Engineer: The target is an SRPBCC family protein from Actinomycetes: MVNVVREFTVQADPAAVIDYLKDFSHAEQWDPGTVSCTRKDSGEIAVGSQWDNTSKMLGNETSLVYELVELRGDGVKFKGTNEQAVSYDIIDVTPAPEGSKIRYEADLTLKGAAKLADPVLKVYFEAKLAKEVVQELTRVLESL

The starting binder is a nanobody, numbered sequentially along its chain: EVQLVESGGGLVQAGGSLRLSCVASGIDLDDNWMAWYRQPPGNERDWVATIGGDLIRYADSVKGRFTVSRDNAKNTLYLQMNSLEPEDTATYYCWDIFNNIWGQGTLVTVSS

Computed backbone of the complex, before any changes:
Amino acid sequence: MVNVVREFTVQADPAAVIDYLKDFSHAEQWDPGTVSCTRKDSGEIAVGSQWDNTSKMLGNETSLVYELVELRGDGVKFKGTNEQAVSYDIIDVTPAPEGSKIRYEADLTLKGAAKLADPVLKVYFEAKLAKEVVQELTRVLESL
Amino acid sequence: EVQLVESGGGLVQAGGSLRLSCVASGIDLDDNWMAWYRQPPGNERDWVATIGGDLIRYADSVKGRFTVSRDNAKNTLYLQMNSLEPEDTATYYCWDIFNNIWGQGTLVTVSS
Repeated sequence: MVNVVREFTVQADPAAVIDYLKDFSHAEQWDPGTVSCTRKDSGEIAVGSQWDNTSKMLGNETSLVYELVELRGDGVKFKGTNEQAVSYDIIDVTPAPEGSKIRYEADLTLKGAAKLADPVLKVYFEAKLAKEVVQELTRVLESL
Repeated sequence: EVQLVESGGGLVQAGGSLRLSCVASGIDLDDNWMAWYRQPPGNERDWVATIGGDLIRYADSVKGRFTVSRDNAKNTLYLQMNSLEPEDTATYYCWDIFNNIWGQGTLVTVSS
């Protein structure tokens, strides 16, 4: 299992952050690795809402179906699945003097022989989360 | 065609040192993501180290003893192995991660 956690602050209201993050289609705006992220169902976003996500990882495109599995006043949790992987994106948002403190946890479990790449993927995700996702997510959240 | 060829393996006494080389052809290594793995006799391949851009990471079992480096002028990835132990006996492979190309391996035997 690959687990990476980052904590950072943004100058944005916690409620606005949650309202933005609960719509996983927005990952196209803040996750440079996301090629597309398209809503599968309709209506208001709620627990059970789903998206088709296609992302690039180590030069390969991977598709998962993501589902919003937790929606709280202080966080969201998404579960992504396909035949080869189970992914979780767990985002907690708490008030801070300058706006919001964000804790972003990314969990990835690969199935079968793909587990050989776990140590490499951990290094890759730690570098990408520190340099790309945190930077882009901060940018878009502070422009709300 | 991308090809990786490891060399530098051999028989060494415990406490000794070896330097493995992984020479690439058909592609420039530049700052590509590369890894060293090893397969002890009768066991699965185990991760040893990863280099990508400016990042280098090591398995706990080799940290402080092994060093990864590369020389882009020679298109070569290196694994410097110091303070070798019998448990380091394995076939060592380099891996170009994005191109998904493995070398054929080089055998390291550490005798007590």

Analyst: All structures and outcomes here are computed rather than measured, with each edit's effect inferred from a prediction of the interface.

Engineer: What is the verdict on F98M?

Analyst: Beneficial, the prediction says. Phe98, in the binder's CDR3, lies against the target's Leu58 and Tyr124, whereas methionine keeps only Leu58. Meanwhile the binder's Trp33 trades target Ala127 for Leu58. A flexible side chain may let the neighboring groups settle better than a rigid ring does. F98M joins the parent sequence, our running best.

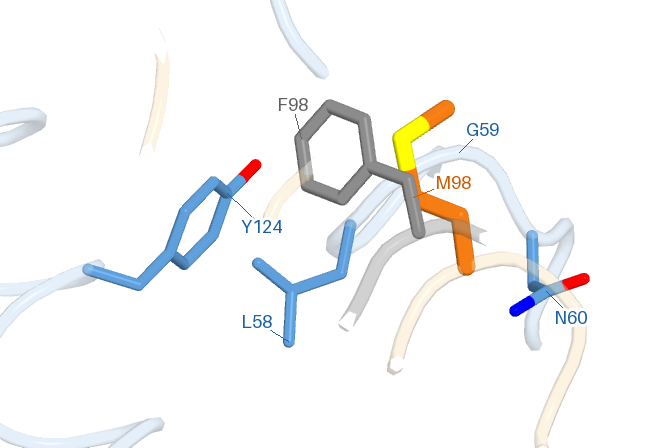
F98M with target Leu58, Gly59, Asn60 and Tyr124, showing the old side chain in gray, the new one in orange and the target in blue. In every panel, a dashed line is a polar contact in that particular model; the description keeps to bonds found in a majority of the models.

Engineer: Is L55A bad news for binding?

Analyst: No, the predicted effect is neutral. Leu55 in CDR2 rests on target Val123. Alanine only grazes Val123 and Ala127, while the binder's Thr50 picks up Val123. Leucine's bulk seems dispensable, but with no gain it stays.

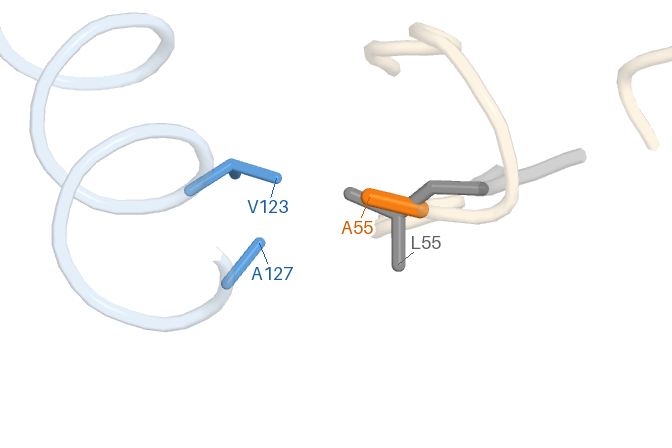
L55A beside target Val123 and Ala127.

Engineer: Is the R57P mutant going to bind the target worse?

Analyst: Yes, it is predicted to be worse. Arginine and proline at this CDR2 position both touch target Val123, so the contacts don't explain it. Proline restricts the backbone and removes an amide hydrogen, which may disturb the local fold.

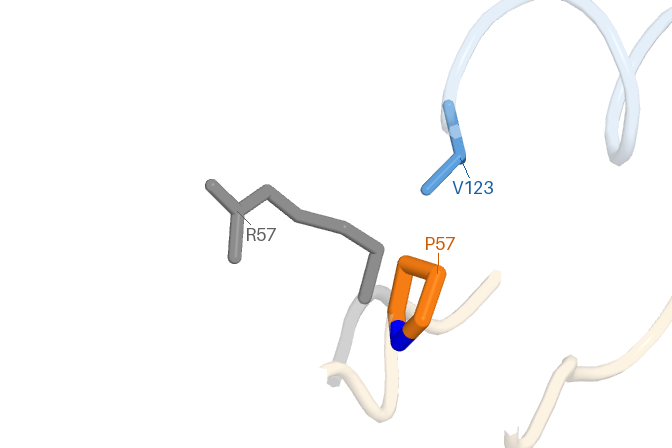
R57P beside target Val123.

Engineer: R57L: good idea or bad idea for binding?

Analyst: Bad idea, with a large drop in predicted binding. Arg57 leans on target Val123, and leucine might seem a natural partner for valine, yet the mutant has no reliable pose. The position may be exposed enough to prefer a polar group.

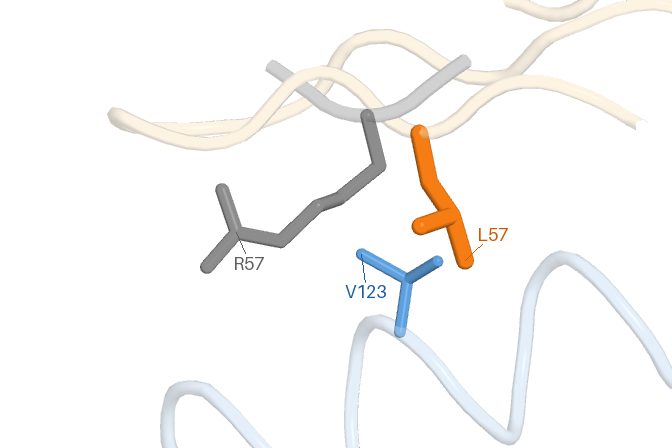
R57L beside target Val123.

Engineer: Determine whether binding rises after R57S.

Analyst: No, predicted binding stays flat. Serine retains the contact with target Val123, so neither arginine's charge nor its length appears necessary. Polarity is what the two share, and proline and leucine lack it. The parent sequence keeps Arg57.

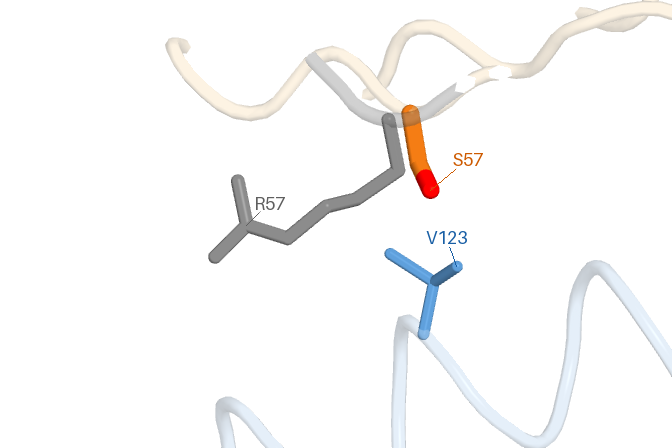
R57S beside target Val123.

Engineer: What is the verdict on W33L?

Analyst: Strongly detrimental in the prediction. Trp33 in CDR1 spans target Leu58, Val123 and Tyr124, linking a loop to a helix. With leucine, no dependable complex emerges. It is hydrophobic too, but probably too small to cover that surface.

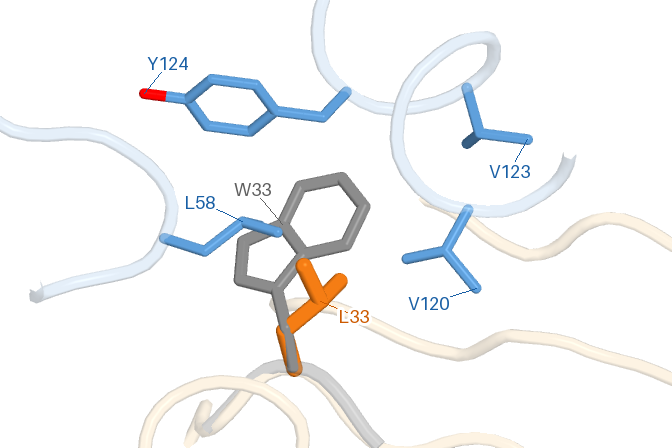
W33L laid onto the earlier design's pose, with target Leu58, Val120, Val123 and Tyr124.

Engineer: Does L55P spell trouble for binding?

Analyst: Yes, predicted binding suffers badly. Leu55's contact with target Val123 gives way to an uncertain pose. Since alanine is tolerated here, lost bulk is an unlikely cause. Proline more plausibly forces CDR2 into an unsuitable shape.

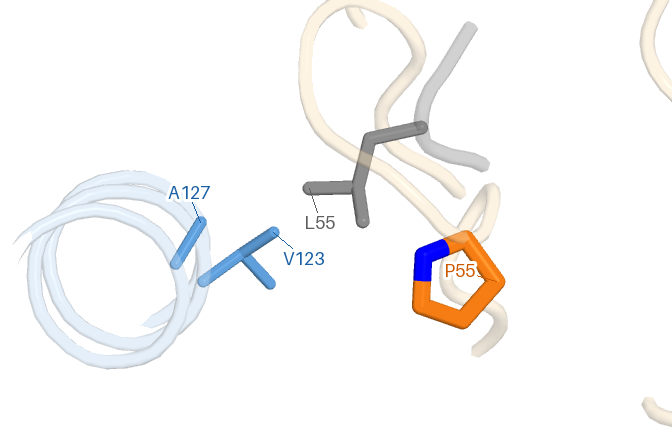
L55P laid onto the earlier design's pose, with target Val123 and Ala127.

Engineer: Will the W33I mutant bind worse?

Analyst: Yes, it is expected to be far worse. Where tryptophan reaches target Leu58, Val123 and Tyr124, isoleucine yields no trustworthy placement of the binder. Moving leucine's branch closer to the backbone evidently does not replace a broad ring.

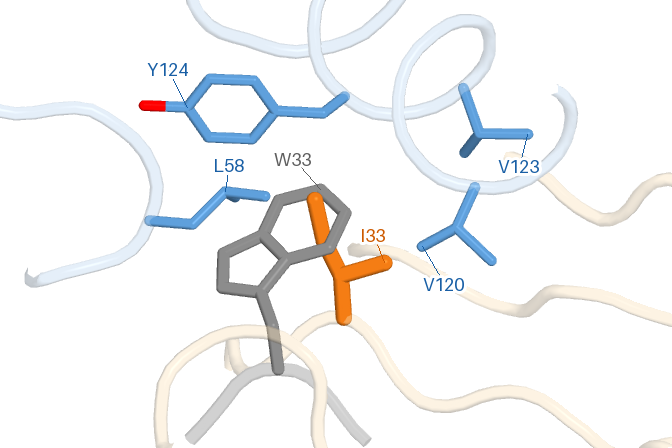
W33I with target Leu58, Val120, Val123 and Tyr124.

Engineer: Is W33V a good idea or a bad one?

Analyst: A bad one, as computed binding drops steeply. Valine is smaller still and again leaves the pose unresolved. The pattern suggests that covering the target's loop and helix together takes tryptophan's size and flat face, beyond hydrophobicity alone.

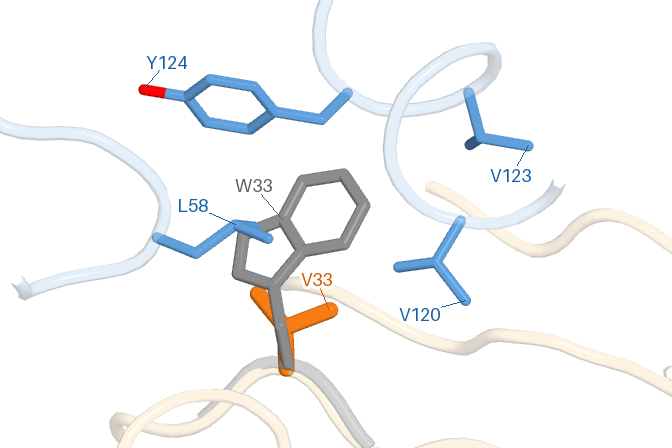
W33V laid onto the earlier design's pose, with target Leu58, Val120, Val123 and Tyr124.

Engineer: Determine whether I97F raises binding.

Analyst: No, it holds level in the prediction. Ile97 in CDR3 sits against target Leu58 and Val120. Phenylalanine keeps both and adds Ala117 and Leu121, so the ring finds room, but touching more of the target brings no clear benefit. The edit is not kept.

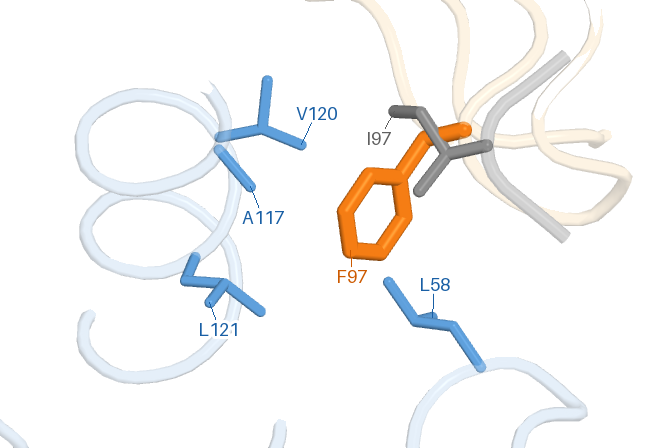
I97F with target Leu58, Ala117, Val120 and Leu121.

Engineer: And the verdict on T50Q?

Analyst: Detrimental, by a large predicted margin. Thr50 in CDR2 only brushes target Val120. Glutamine presses against Val120 and Val123, and the binder's Leu55 gains Ala127. Despite the added contact, a polar amide among valines may give up water without finding a hydrogen-bond partner.

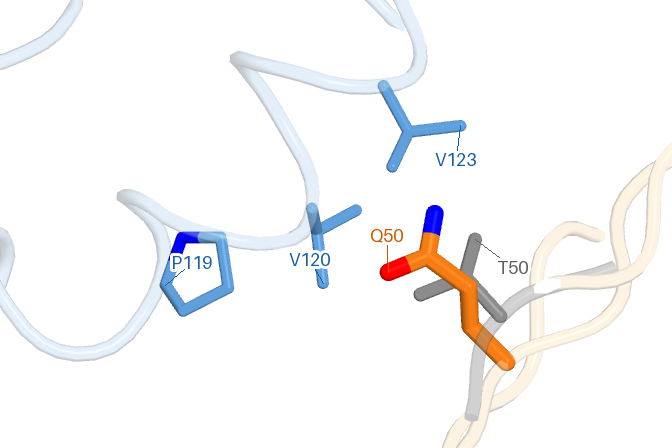
T50Q with target Pro119, Val120 and Val123.

Engineer: Is I97L bad news for binding?

Analyst: No, good news: predicted binding rises. Leucine meets the same target residues as isoleucine, Leu58 and Val120, and the binder's Trp95 gains target Leu116. Shifting the branch outward may improve the fit of CDR3 against this nonpolar patch. The parent sequence now carries F98M+I97L.

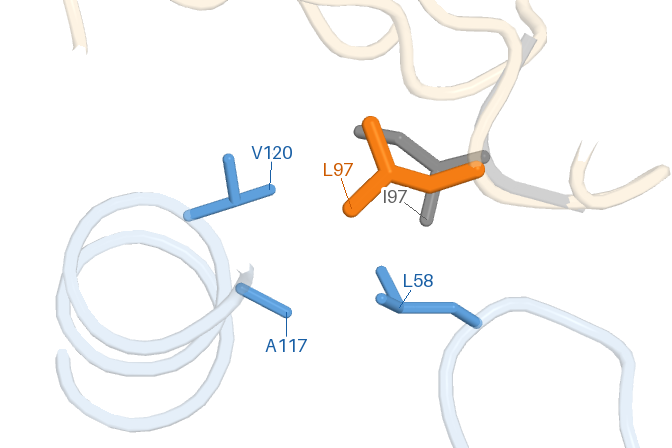
I97L with target Leu58, Ala117 and Val120.

Engineer: Is the L55D mutant going to bind worse?

Analyst: No, about equally, by prediction. The binder exchanges leucine's contact with target Val123 for a salt bridge between aspartate and target Lys131. Exposed charge pairs compete with water and often add little, which may apply here. Leu55 stays.

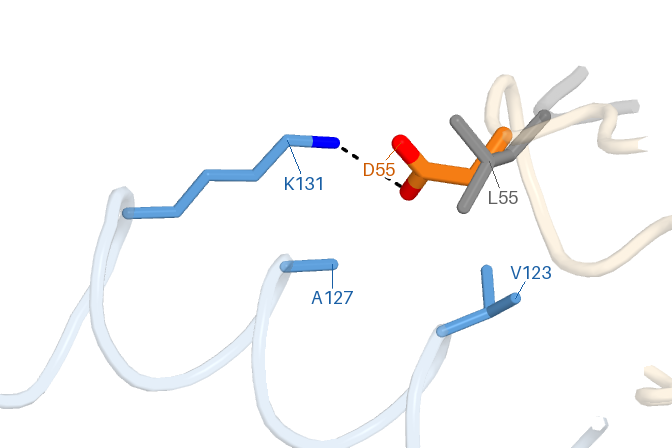
L55D with target Val123, Ala127 and Lys131.

Engineer: L97Y: good idea or bad idea?

Analyst: Bad idea; modelled binding drops. Tyrosine keeps leucine's target partners, Leu58 and Val120, and adds Ala117 and Leu121. The binder's Thr50 also gains target Val123, and its Trp95 gains Val120. As with phenylalanine, the wider reach brings no benefit, and the hydroxyl may be poorly suited to these nonpolar surroundings.

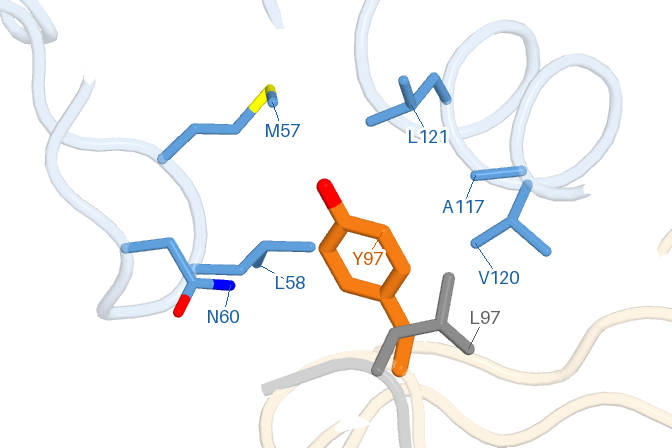
L97Y with target Met57, Leu58, Asn60, Ala117, Val120 and Leu121.

Engineer: Determine whether binding rises after L97V.

Analyst: No, it is expected to stay about flat. Valine holds target Val120 but lets go of Leu58, and the binder's Trp95 loses target Leu116. That cautions against crediting the Trp95 contact for leucine's earlier gain. The contacts don't fully explain the preferences here, and Leu97 remains.

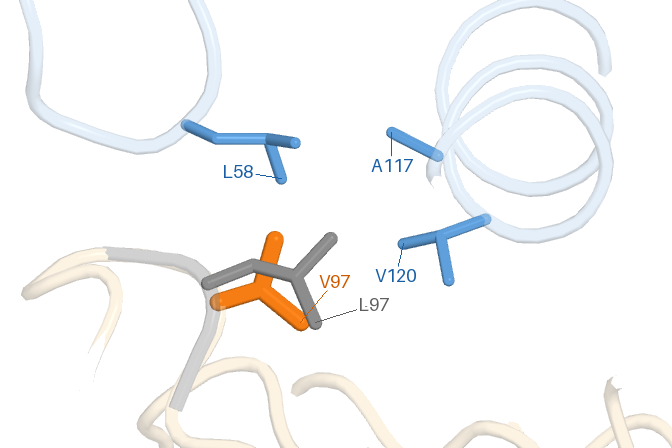
L97V with target Leu58, Ala117 and Val120.

Engineer: What is the verdict on R57L, now that the parent sequence has Leu97?

Analyst: Severely detrimental again in the prediction. Arg57 touches target Val123, while the leucine mutant has no credible pose. The same result in both backgrounds supports a preference for polar residues here, though the cause remains uncertain.

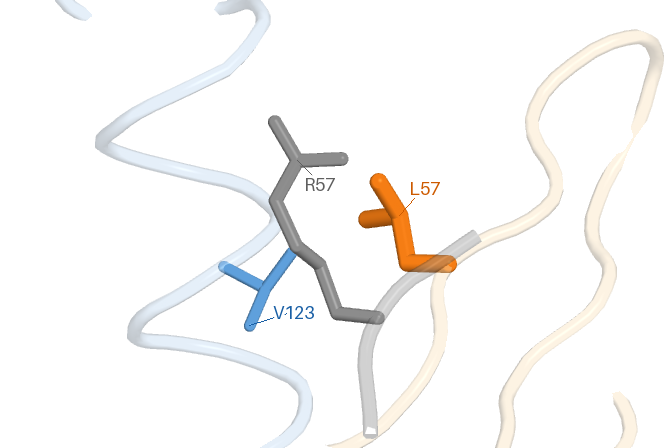
R57L in the Leu97 background, beside target Val123.

Engineer: Does A35V spell trouble for binding?

Analyst: Yes, expected binding falls sharply. Ala35 in CDR1 makes only glancing contact with target Val120, and valine leaves the binder without a convincing pose. The extra methyl groups may crowd the target helix or nearby binder side chains. A light contact need not mean spare room.

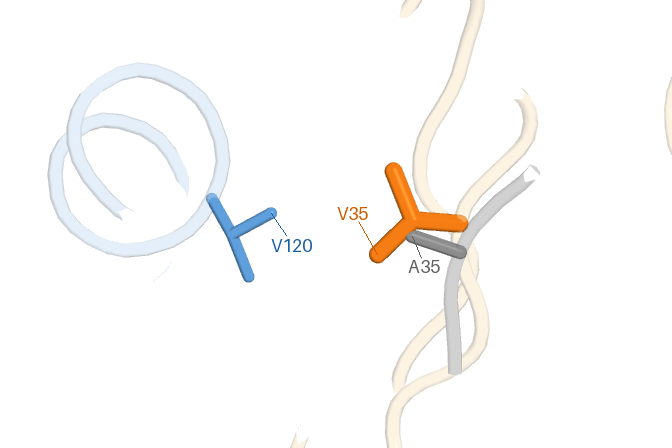
A35V beside target Val120.

Engineer: Will the W95V mutant bind worse?

Analyst: Yes, the prediction is worse. Trp95 in CDR3 lies on target Leu116 and Ala117. Valine makes no lasting contact, and the binder's Leu97 loses target Leu58 as well. The large ring probably both covers the helix and supports the rest of CDR3, so it stays.

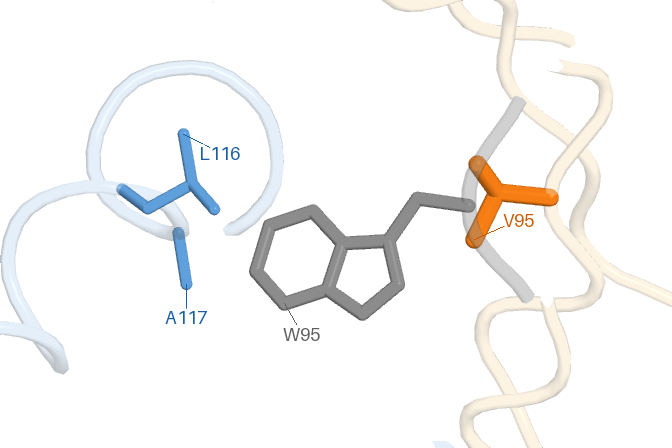
W95V with target Leu116 and Ala117.

Engineer: Which design is best overall?

Analyst: The one carrying F98M+I97L: EVQLVESGGGLVQAGGSLRLSCVASGIDLDDNWMAWYRQPPGNERDWVATIGGDLIRYADSVKGRFTVSRDNAKNTLYLQMNSLEPEDTATYYCWDLMNNIWGQGTLVTVSS

It is predicted to bind far better than the start, although its modelled interface is only moderately confident.

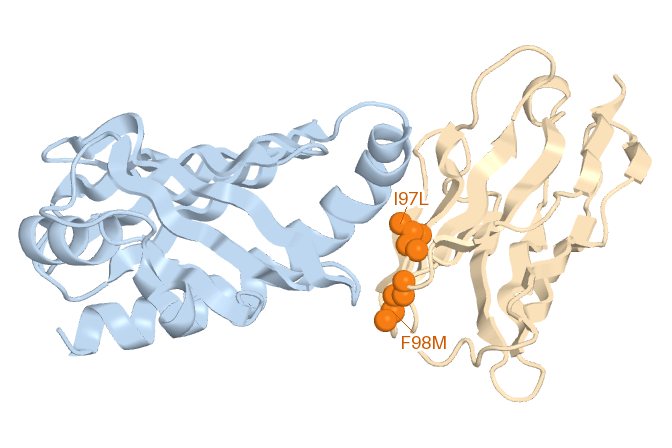
The whole final complex, with the target in pale blue, the binder in pale orange and the side chains changed by F98M+I97L as orange spheres.

Engineer: What does this target want from a binder?

Analyst: The predictions favor close, mostly hydrophobic coverage of the helical stretch from target Leu116 to Tyr124 and of the Leu58 loop. On the binder, they favor tryptophan at 33, bridging the two, and at 95, over target Leu116 and Ala117. Leucine suits 97, with valine comparable. Methionine suits 98, where the final model shows a backbone hydrogen bond to target Asn60.

The binder's framework contributes too, though no edit tests it. Tyr37 hydrogen-bonds to the backbone of target Leu116 and joins Arg45 and Trp102 around that residue, while Trp47 rests on target Pro119.

In the binder, the predictions also favor keeping Ala35 and Thr50 small and position 57 polar, while 55 accepts leucine, alanine or aspartate. They argue against smaller aliphatic residues in place of Trp33 or Trp95, proline at 55 or 57, leucine at 57, valine at 35, glutamine at 50 and tyrosine at 97. Extra contacts alone are a poor guide to predicted binding on this surface.